Researcher: How does the starting antibody Fv sit on its target, a bacterial DUF2283 domain-containing protein?

Target: MKKPKVSFRPYGGSGPLSIHWYDAFGDAEEAVRGEGVCWYSPRGEILAVEFDDVDFSSDDQTLELKDGSIVHIKVKEGRVHTDLRQPSVDTAKERRAR

Starting design, numbered sequentially along each chain: VH: QVQLQESGPGLVKPSQTLSLTCTVSGYSISSGVDWNWIRQHPGKGLEWIGYIYKDDITSYNPSLKSRVTISRDTSKNQFSLKLSSVTAADTAVYYCARLRFAKSYWGQGTLVTVSS VL: DVVMTQSPLSLPVTLGQPASISCRSSQSLVYENVDNNLEWFQQRPGQSPRLLIYGVSIRASGVPDRFSGSGSGTDFTLKISRVEAEDVGVYYCYQFVNYRITFGQGTKLEIK

Predicted structure:
């Protein structure tokens, strides 16, 4: 994944935070777990996410996405750290290659 | 699909209170996002009036703050604007809006005329 | 209060030619390791405003790639690489600072 662009809109010390690895387009889908949405490409690639409400002074949140990916943010001392972890898949036992 | 619709009187007399309601469908206003009122004077640009946010936290345009109240009724999924002591200078199209980064939603706007 | 100043206020453009709109903030919009929160809205005649660009340079959903945003600090630019008839309207920059929203004055783009 590319280094993402992070944008934050503080409405009183907190507010939405978006993370864009790529330009987003189309409609977003709600995260499976956590308060936020995700934009996917037509091929199902993760383009961007938006957390609904992040505390700019200190926060620690995750979104679980429909493919099992986890997006994590940590806000500490006015800095935002982001991480995207995609699931590992054991395909050797479950299907024949072809 | 998220939709916002303004409602209220189109004509208000000077010195009275302008009162508008925005009805939201397709999304709960009790979520942790902002709900805005914005107006546009005839032939002029956009002017932000204020917002209401989670836990009824509000922020108002300083030039209007003494006359503005924004409130919400979560049981009706509505939020409202009251602007007191209006004059002809308050004649404008009034919009309600939710300003999310990659996806903003605006009502269609309602003209409020302040006239004797 | 933060003041957002747009230039030009009126922008006549020939179809197919590029257009450029400047926005200047009276205060810096930079937060620590977060991109600027500068946004651009388009208002076509008779319509509600719609978001074009947020985070300085990120196109909103459904916005053609002929629109681009750039800038940093206090100086920002919206560019249209090739103006089309549907691009007629008023363009606003806006931003959050100190828990408030401020719009620029608007730039009226028209076909000459």
């Amino acid at each position: 994944m590319k280094k993402p662009k992070v944008s934050f809109r503080p409405y009183g010390g907190s507010g939405p935070l978006s993370i864009h690895w790529y330009d987003a387009f189309g409609d977003a889908e709600e995260a499976v777990r956590g308060e936020g949405v995700c934009w996917y490409s037509p091929r199902g690639e993760i383009l961007a996410v938006e957390f609904d409400d992040v505390d700019f002074s200190s926060d620690d949140q995750t979104l679980e996405l429909k493919d099992g990916s986890i997006v994590h943010i940590k806000v500490k001392e006015g800095r935002v750290h982001t991480d995207l972890r995609q699931p590992s898949v054991d395909t050797a036992k479950e299907r024949r290659a072809r | 699909q998220v939709q916002l619709q303004e409602s209220g009187p189109g004509l208000v007399k000077p010195s009275q209170t302008l009162s508008l309601t925005c009805t939201v469908s397709g999304y709960s206003i009790s979520s942790g996002v902002d709900w805005n009122w914005i107006r546009q004077h005839p032939g002029k640009g956009l002017e932000w009036i204020g917002y209401i946010y989670k836990d009824d936290i509000t922020s108002y345009n300083p030039s209007l703050k003494s006359r503005v109240t924004i409130s919400r009724d979560t049981s009706k999924n509505q939020f409202s604007l009251k602007l007191s002591s209006v004059t002809a200078a308050d004649t404008a199209v009034y919009y309600c809006a939710r300003l999310r980064f990659a996806k903003s939603y605006w009502g269609q706007g309602t003209l409020v005329t302040v006239s004797s | 209060d933060v003041v957002m100043t747009q230039s030009p206020l009126s922008l006549p453009v020939t179809l197919g030619q590029p257009a450029s709109i400047s926005c200047r903030s009276s205060q810096s919009l930079v937060y620590e390791n977060v991109d600027n929160n500068l946004e651009w809205f388009q208002q076509r005649p008779g319509q509600s405003p719609r978001l074009l660009i947020y985070g300085v340079s990120i196109r909103a959903s459904g916005v053609p790639d002929r629109f681009s945003g750039s800038g940093s600090g206090t100086d920002f630019t919206l560019k249209i690489s090739r103006v089309e008839a549907e691009d007629v309207g008023v363009y606003y920059c806006y931003q959050f600072v100190n828990y408030r929203i401020t719009f620029g004055q608007g730039t009226k783009l028209e076909i000459k």

Modeller: Every structure and binding outcome here comes from computation, not experiment. Heavy-chain F101 in CDR-H3 nestles among target S7 to R9, P16 to S18 and E50, while heavy-chain R100 forms salt bridges with target E50 and D52. Aromatic residues from both chains surround target Y11, and CDR-L1 follows the target's V6 to F8 strand.

Researcher: Taking that as the reference, what does light-chain N33D in CDR-L1 do?

Modeller: It ranks about level. N33 touches target R79 and hydrogen-bonds to the V80 backbone, whereas aspartate finds no lasting partner. Those contacts appear dispensable.

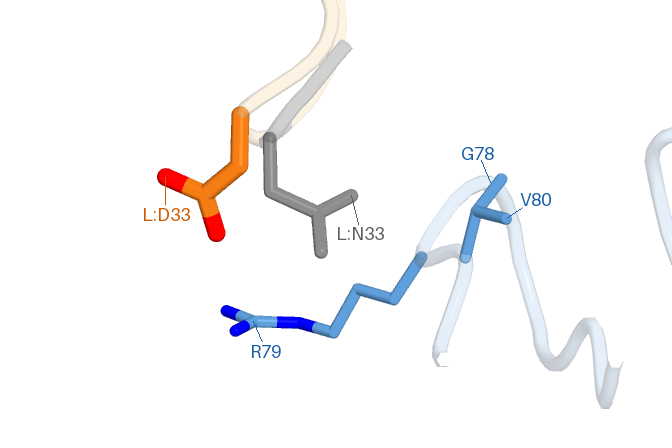
Light-chain N33D near target G78, R79 and V80, with the old side chain gray, the new orange and target residues blue. Here and below, any dashes link polar atoms that lie close in one sampled model; the text follows the consensus of the predictions, so the two can differ.

Researcher: And heavy-chain R100Y with light-chain F96E, in the CDR3 loops?

Modeller: The pair is predicted to destabilize the complex, and no reliable pose emerges. It removes R100's salt bridges and F96's packing against target R9 and Y11. Either loss could be responsible.

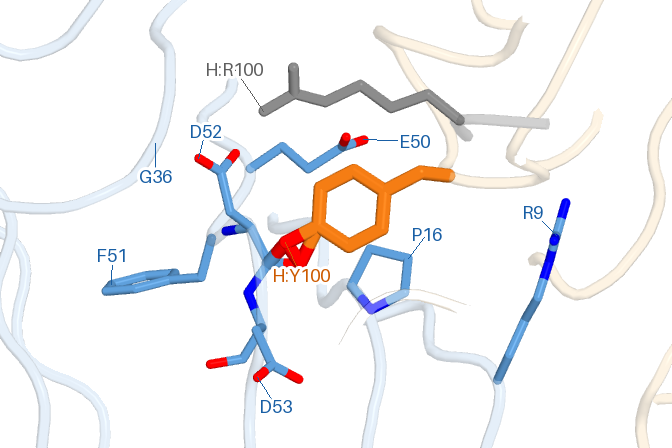
Heavy-chain R100Y near target E50 and D52.

Researcher: What about light-chain I58V in CDR-L2?

Modeller: The ranking is essentially unchanged. Isoleucine reaches target K5 and H20, and the shorter valine keeps only H20, so the K5 contact seems to add little.

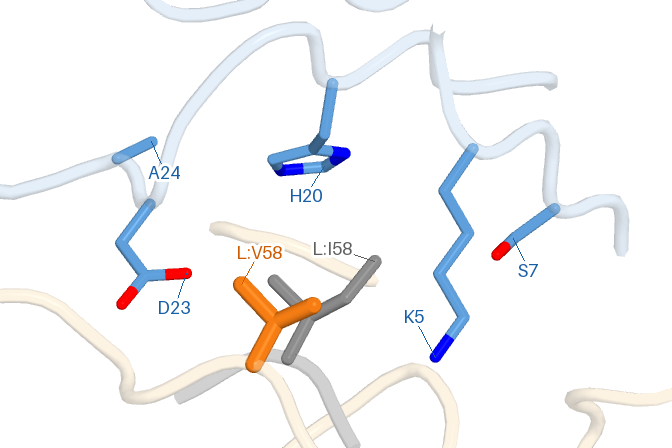
Light-chain I58V near target K5 and H20.

Researcher: Heavy-chain F101Y?

Modeller: It is expected to be a weaker binder. Phenylalanine fits between the target strands bearing S7 and S18, but the tyrosine variant cannot be placed confidently. The added hydroxyl may lack room or a hydrogen-bond partner.

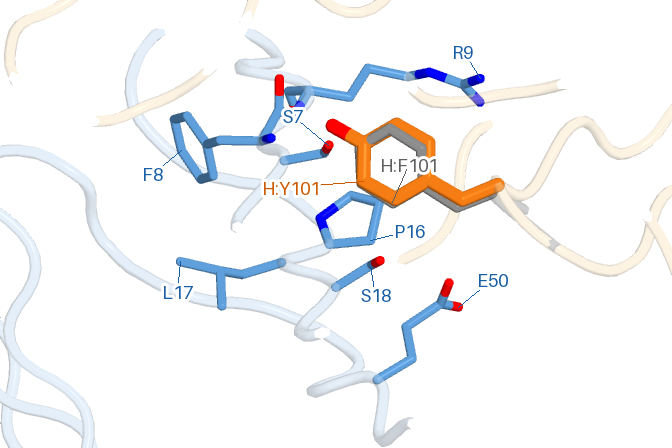
Heavy-chain F101Y among target S7 to R9, P16 to S18 and E50.

Researcher: How does light-chain G55W in CDR-L2 fare?

Modeller: It is inferior by the score, with an uncertain pose. Glycine just grazes target S7, and a bulky indole would plausibly crowd that strand.

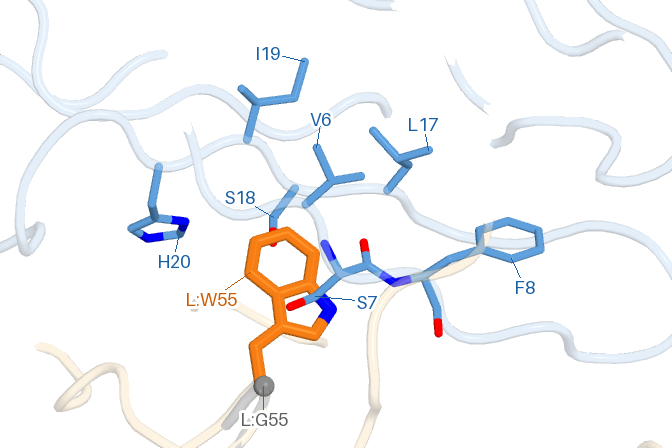
Light-chain G55W laid onto the reference pose, near target S7, S18 and H20.

Researcher: Take heavy-chain Y51E in CDR-H2 with light-chain Y54K in the framework.

Modeller: Together they rank lower. Y51 lies against target Y11, and Y54 touches and hydrogen-bonds to target H20. Trading both rings for charges probably sacrifices packing, but with no dependable pose and two substitutions, the cause stays open.

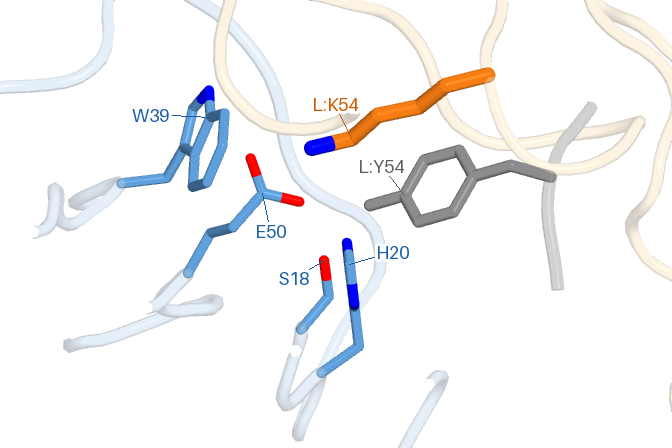
Light-chain Y54K near target S18, H20 and W39.

Researcher: Light-chain N37Q/Y99E, in CDR-L1 and CDR-L3?

Modeller: Predicted stability stays about the same. Glutamine retains the hydrogen bond to the target F8 backbone and adds packing there. Glutamate still touches target G12 and now bonds to its backbone. Elsewhere, heavy-chain F101 gains a backbone bond to target E50 while heavy-chain L99 loses one to Y11, so the changes may cancel.

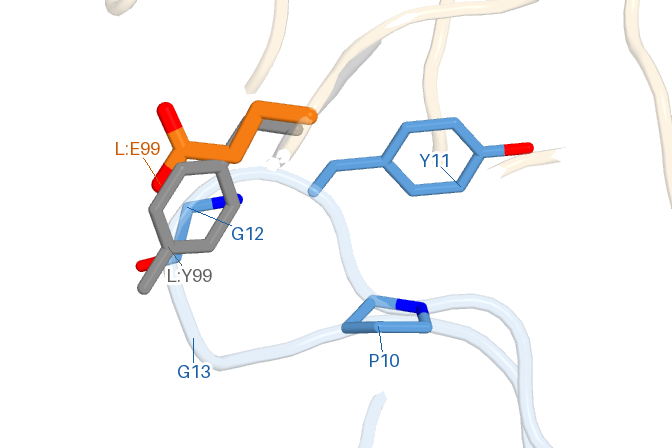
Light-chain Y99E near target P10 to G13.

Researcher: What happens with heavy-chain R100P/F101V?

Modeller: The variant is inferior by the score and has no trustworthy pose. Proline removes the charge facing target E50 and D52 and restricts the loop, while valine would probably underfill the ring's pocket. Their effects cannot be separated.

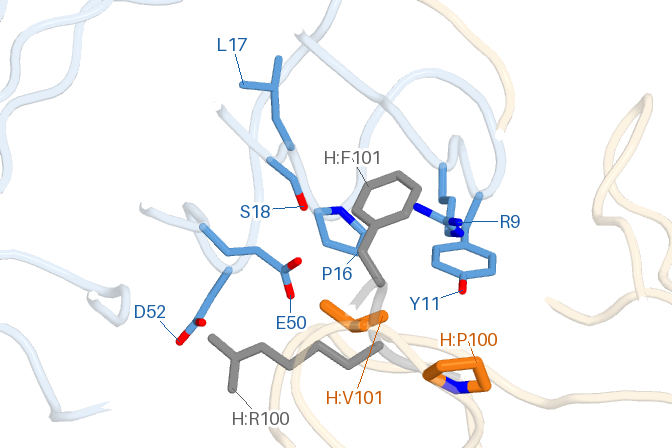
Heavy-chain R100P/F101V near target R9, P16, E50 and D52.

Researcher: And heavy-chain R100Q with light-chain D35N in CDR-L1?

Modeller: They rank alongside the reference. Glutamine gives up the salt bridges but touches target P16 and bonds to the D52 backbone. Asparagine keeps the backbone pairing with target V6 and adds contact with S7. Both might be neutral, or one might offset the other.

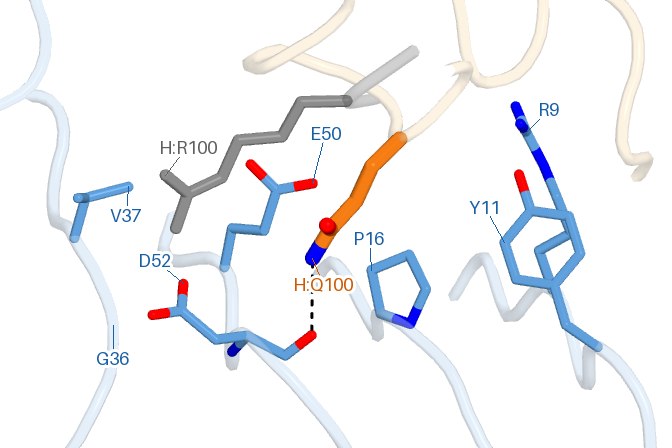
Heavy-chain R100Q near target P16, E50 and D52.

Researcher: What of heavy-chain I57R with light-chain E39D/Y94M/Y99G?

Modeller: This combination is predicted to stabilize the complex and becomes the reference. In CDR-H2, I57 has no stable partner, whereas the longer, polar arginine hydrogen-bonds to target S14 and the backbone of Y11 and G12. On the light chain, D39 preserves the salt bridge to target R9, M94 loses a faint R9 contact, and G99 trades packing against G12 for a brush with P10. Arginine is a plausible contributor, but no substitution is isolated.

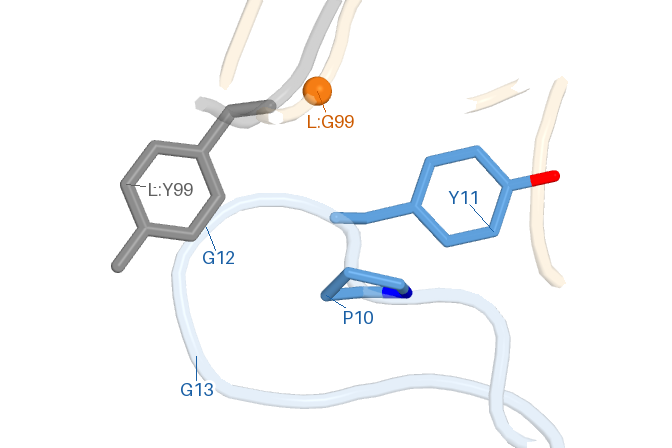
Light-chain Y99G near target P10 to G13.

Researcher: From there, heavy-chain F101R with light-chain N37Y/S57E/M94R?

Modeller: It ranks far lower, with no credible pose. A charge replaces the pocket-filling F101 ring, S57's hydrogen bond to target K5 is put at risk, and larger residues replace N37, which skims target F8 to P10, and M94, which has no regular contact. Losing the ring fits the earlier trials, though any of these could contribute.

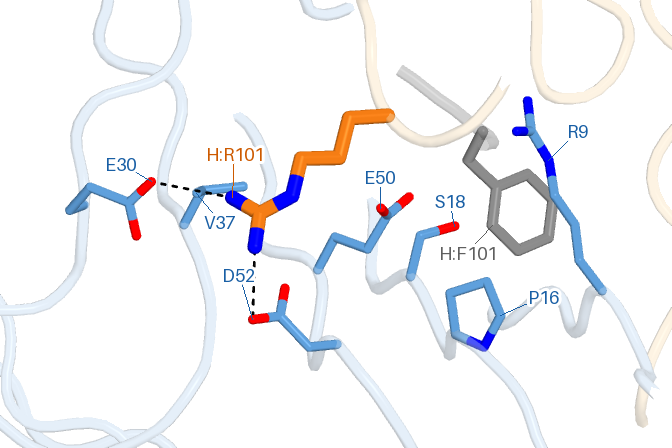
Heavy-chain F101R near target R9, P16, S18 and E50.

Researcher: Heavy-chain Y51E/R57L?

Modeller: That is expected to be a much weaker binder, and its placement is unresolved. The ring against target Y11 goes, and leucine's side chain cannot reproduce arginine's hydrogen bonds to the Y11 to S14 loop. Both variants containing Y51E rank lower, but it never appears alone.

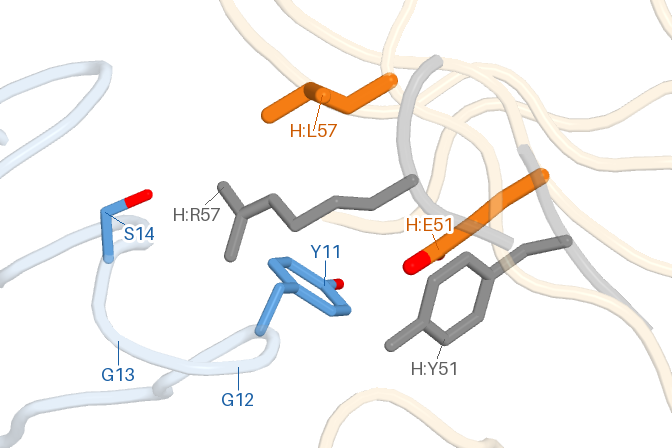
Heavy-chain Y51E/R57L near target Y11 to S14.

Researcher: What about light-chain D35N by itself?

Modeller: It is far superior by the score and is carried forward. Asparagine rests against target S7, although the backbone pairing with V6 disappears, as does heavy-chain R100's packing against target E50. These contacts do not explain so large a gain. A neutral amide may suit the strand edge better than a charge. In the earlier trial, R100Q or the different background may have hidden the benefit.

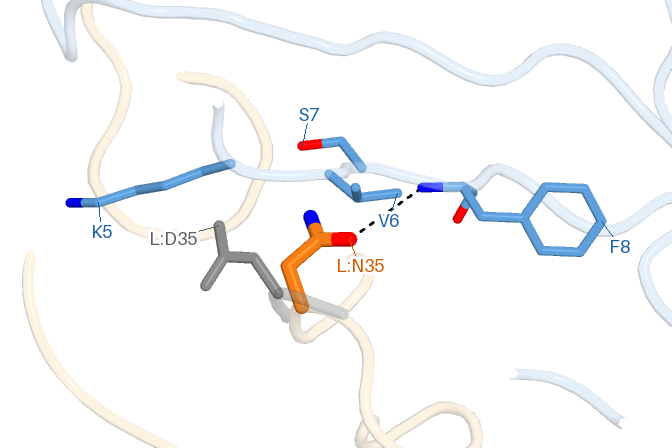
Light-chain D35N near target K5 to F8.

Researcher: And heavy-chain D34G in CDR-H1 with light-chain N33D?

Modeller: The pair ranks higher and becomes the reference. D34 touches and hydrogen-bonds to target Y11, and glycine bonds to it through the backbone instead. Light-chain position 33 goes from no lasting contact to grazing target G78. Heavy-chain Y53 now reaches target G15, and heavy-chain R100 gains hydrogen bonds to target R9 and E50. Glycine may allow a closer fit, although N33D, neutral earlier, could matter in this background.

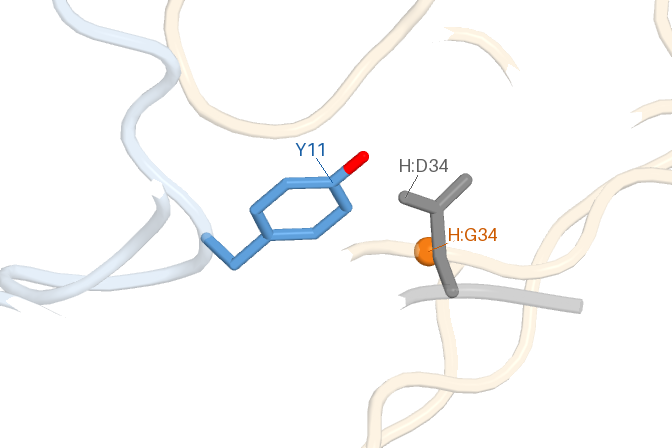
Heavy-chain D34G beside target Y11.

Researcher: How about heavy-chain R100E with light-chain D33I?

Modeller: They are predicted to destabilize the complex. Glutamate abandons target E50 and D52, forming a salt bridge with R9 and a hydrogen bond with Y11. Isoleucine gains packing against target F56, G78 and R79, while light-chain E32 loses F56. Reversing the charge beside an acidic patch is the likelier cause, though it is not isolated.

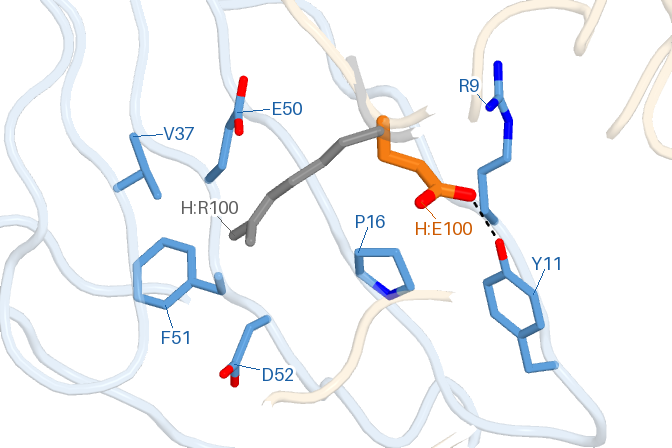
Heavy-chain R100E near target R9, Y11, E50 and D52.

Researcher: Which design is best overall?

Modeller: The one carrying heavy-chain D34G/I57R and light-chain N33D/D35N/E39D/Y94M/Y99G. It ranks far above the start, with a confidently predicted interface in which light-chain N35 pairs with the target V6 backbone again and hydrogen-bonds to S7.

Final design: VH: QVQLQESGPGLVKPSQTLSLTCTVSGYSISSGVGWNWIRQHPGKGLEWIGYIYKDDRTSYNPSLKSRVTISRDTSKNQFSLKLSSVTAADTAVYYCARLRFAKSYWGQGTLVTVSS VL: DVVMTQSPLSLPVTLGQPASISCRSSQSLVYEDVNNNLDWFQQRPGQSPRLLIYGVSIRASGVPDRFSGSGSGTDFTLKISRVEAEDVGVYYCMQFVNGRITFGQGTKLEIK

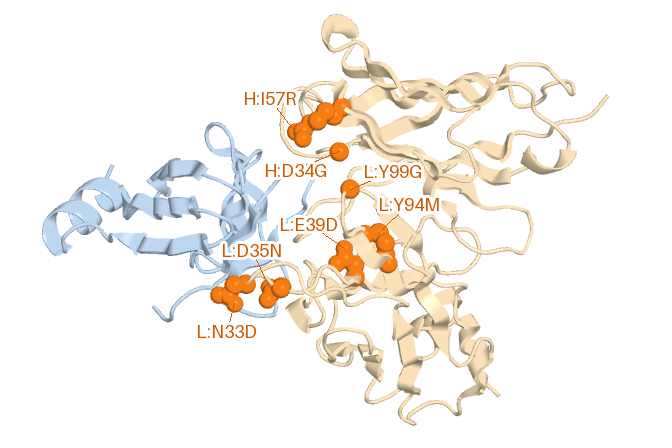
The final complex, with the target pale blue, the binder pale orange and side chains differing from the start as orange spheres.

Researcher: So what does this target want from a binder?

Modeller: The predictions favor phenylalanine at heavy-chain 101, between the target's S7 and S18 strands, and neutral asparagine at light-chain 35, beside V6 and S7. Those preferences rest on single substitutions.

Combined substitutions suggest the rest. Around target Y11, the predictions favor aromatic rings at heavy-chain 51 and light-chain 96, glycine at heavy-chain 34, and arginine at heavy-chain 57 to bond with the loop. Arginine at heavy-chain 100 complements target E50 and D52, though glutamine is tolerated alongside light-chain D35N. An acidic residue at light-chain 39 pairs with target R9 in both the starting and final designs.

They disfavor even an added hydroxyl at heavy-chain 101, tryptophan's bulk at light-chain 55 and, less certainly, glutamate at heavy-chain 100 or charges replacing the interface's aromatic rings.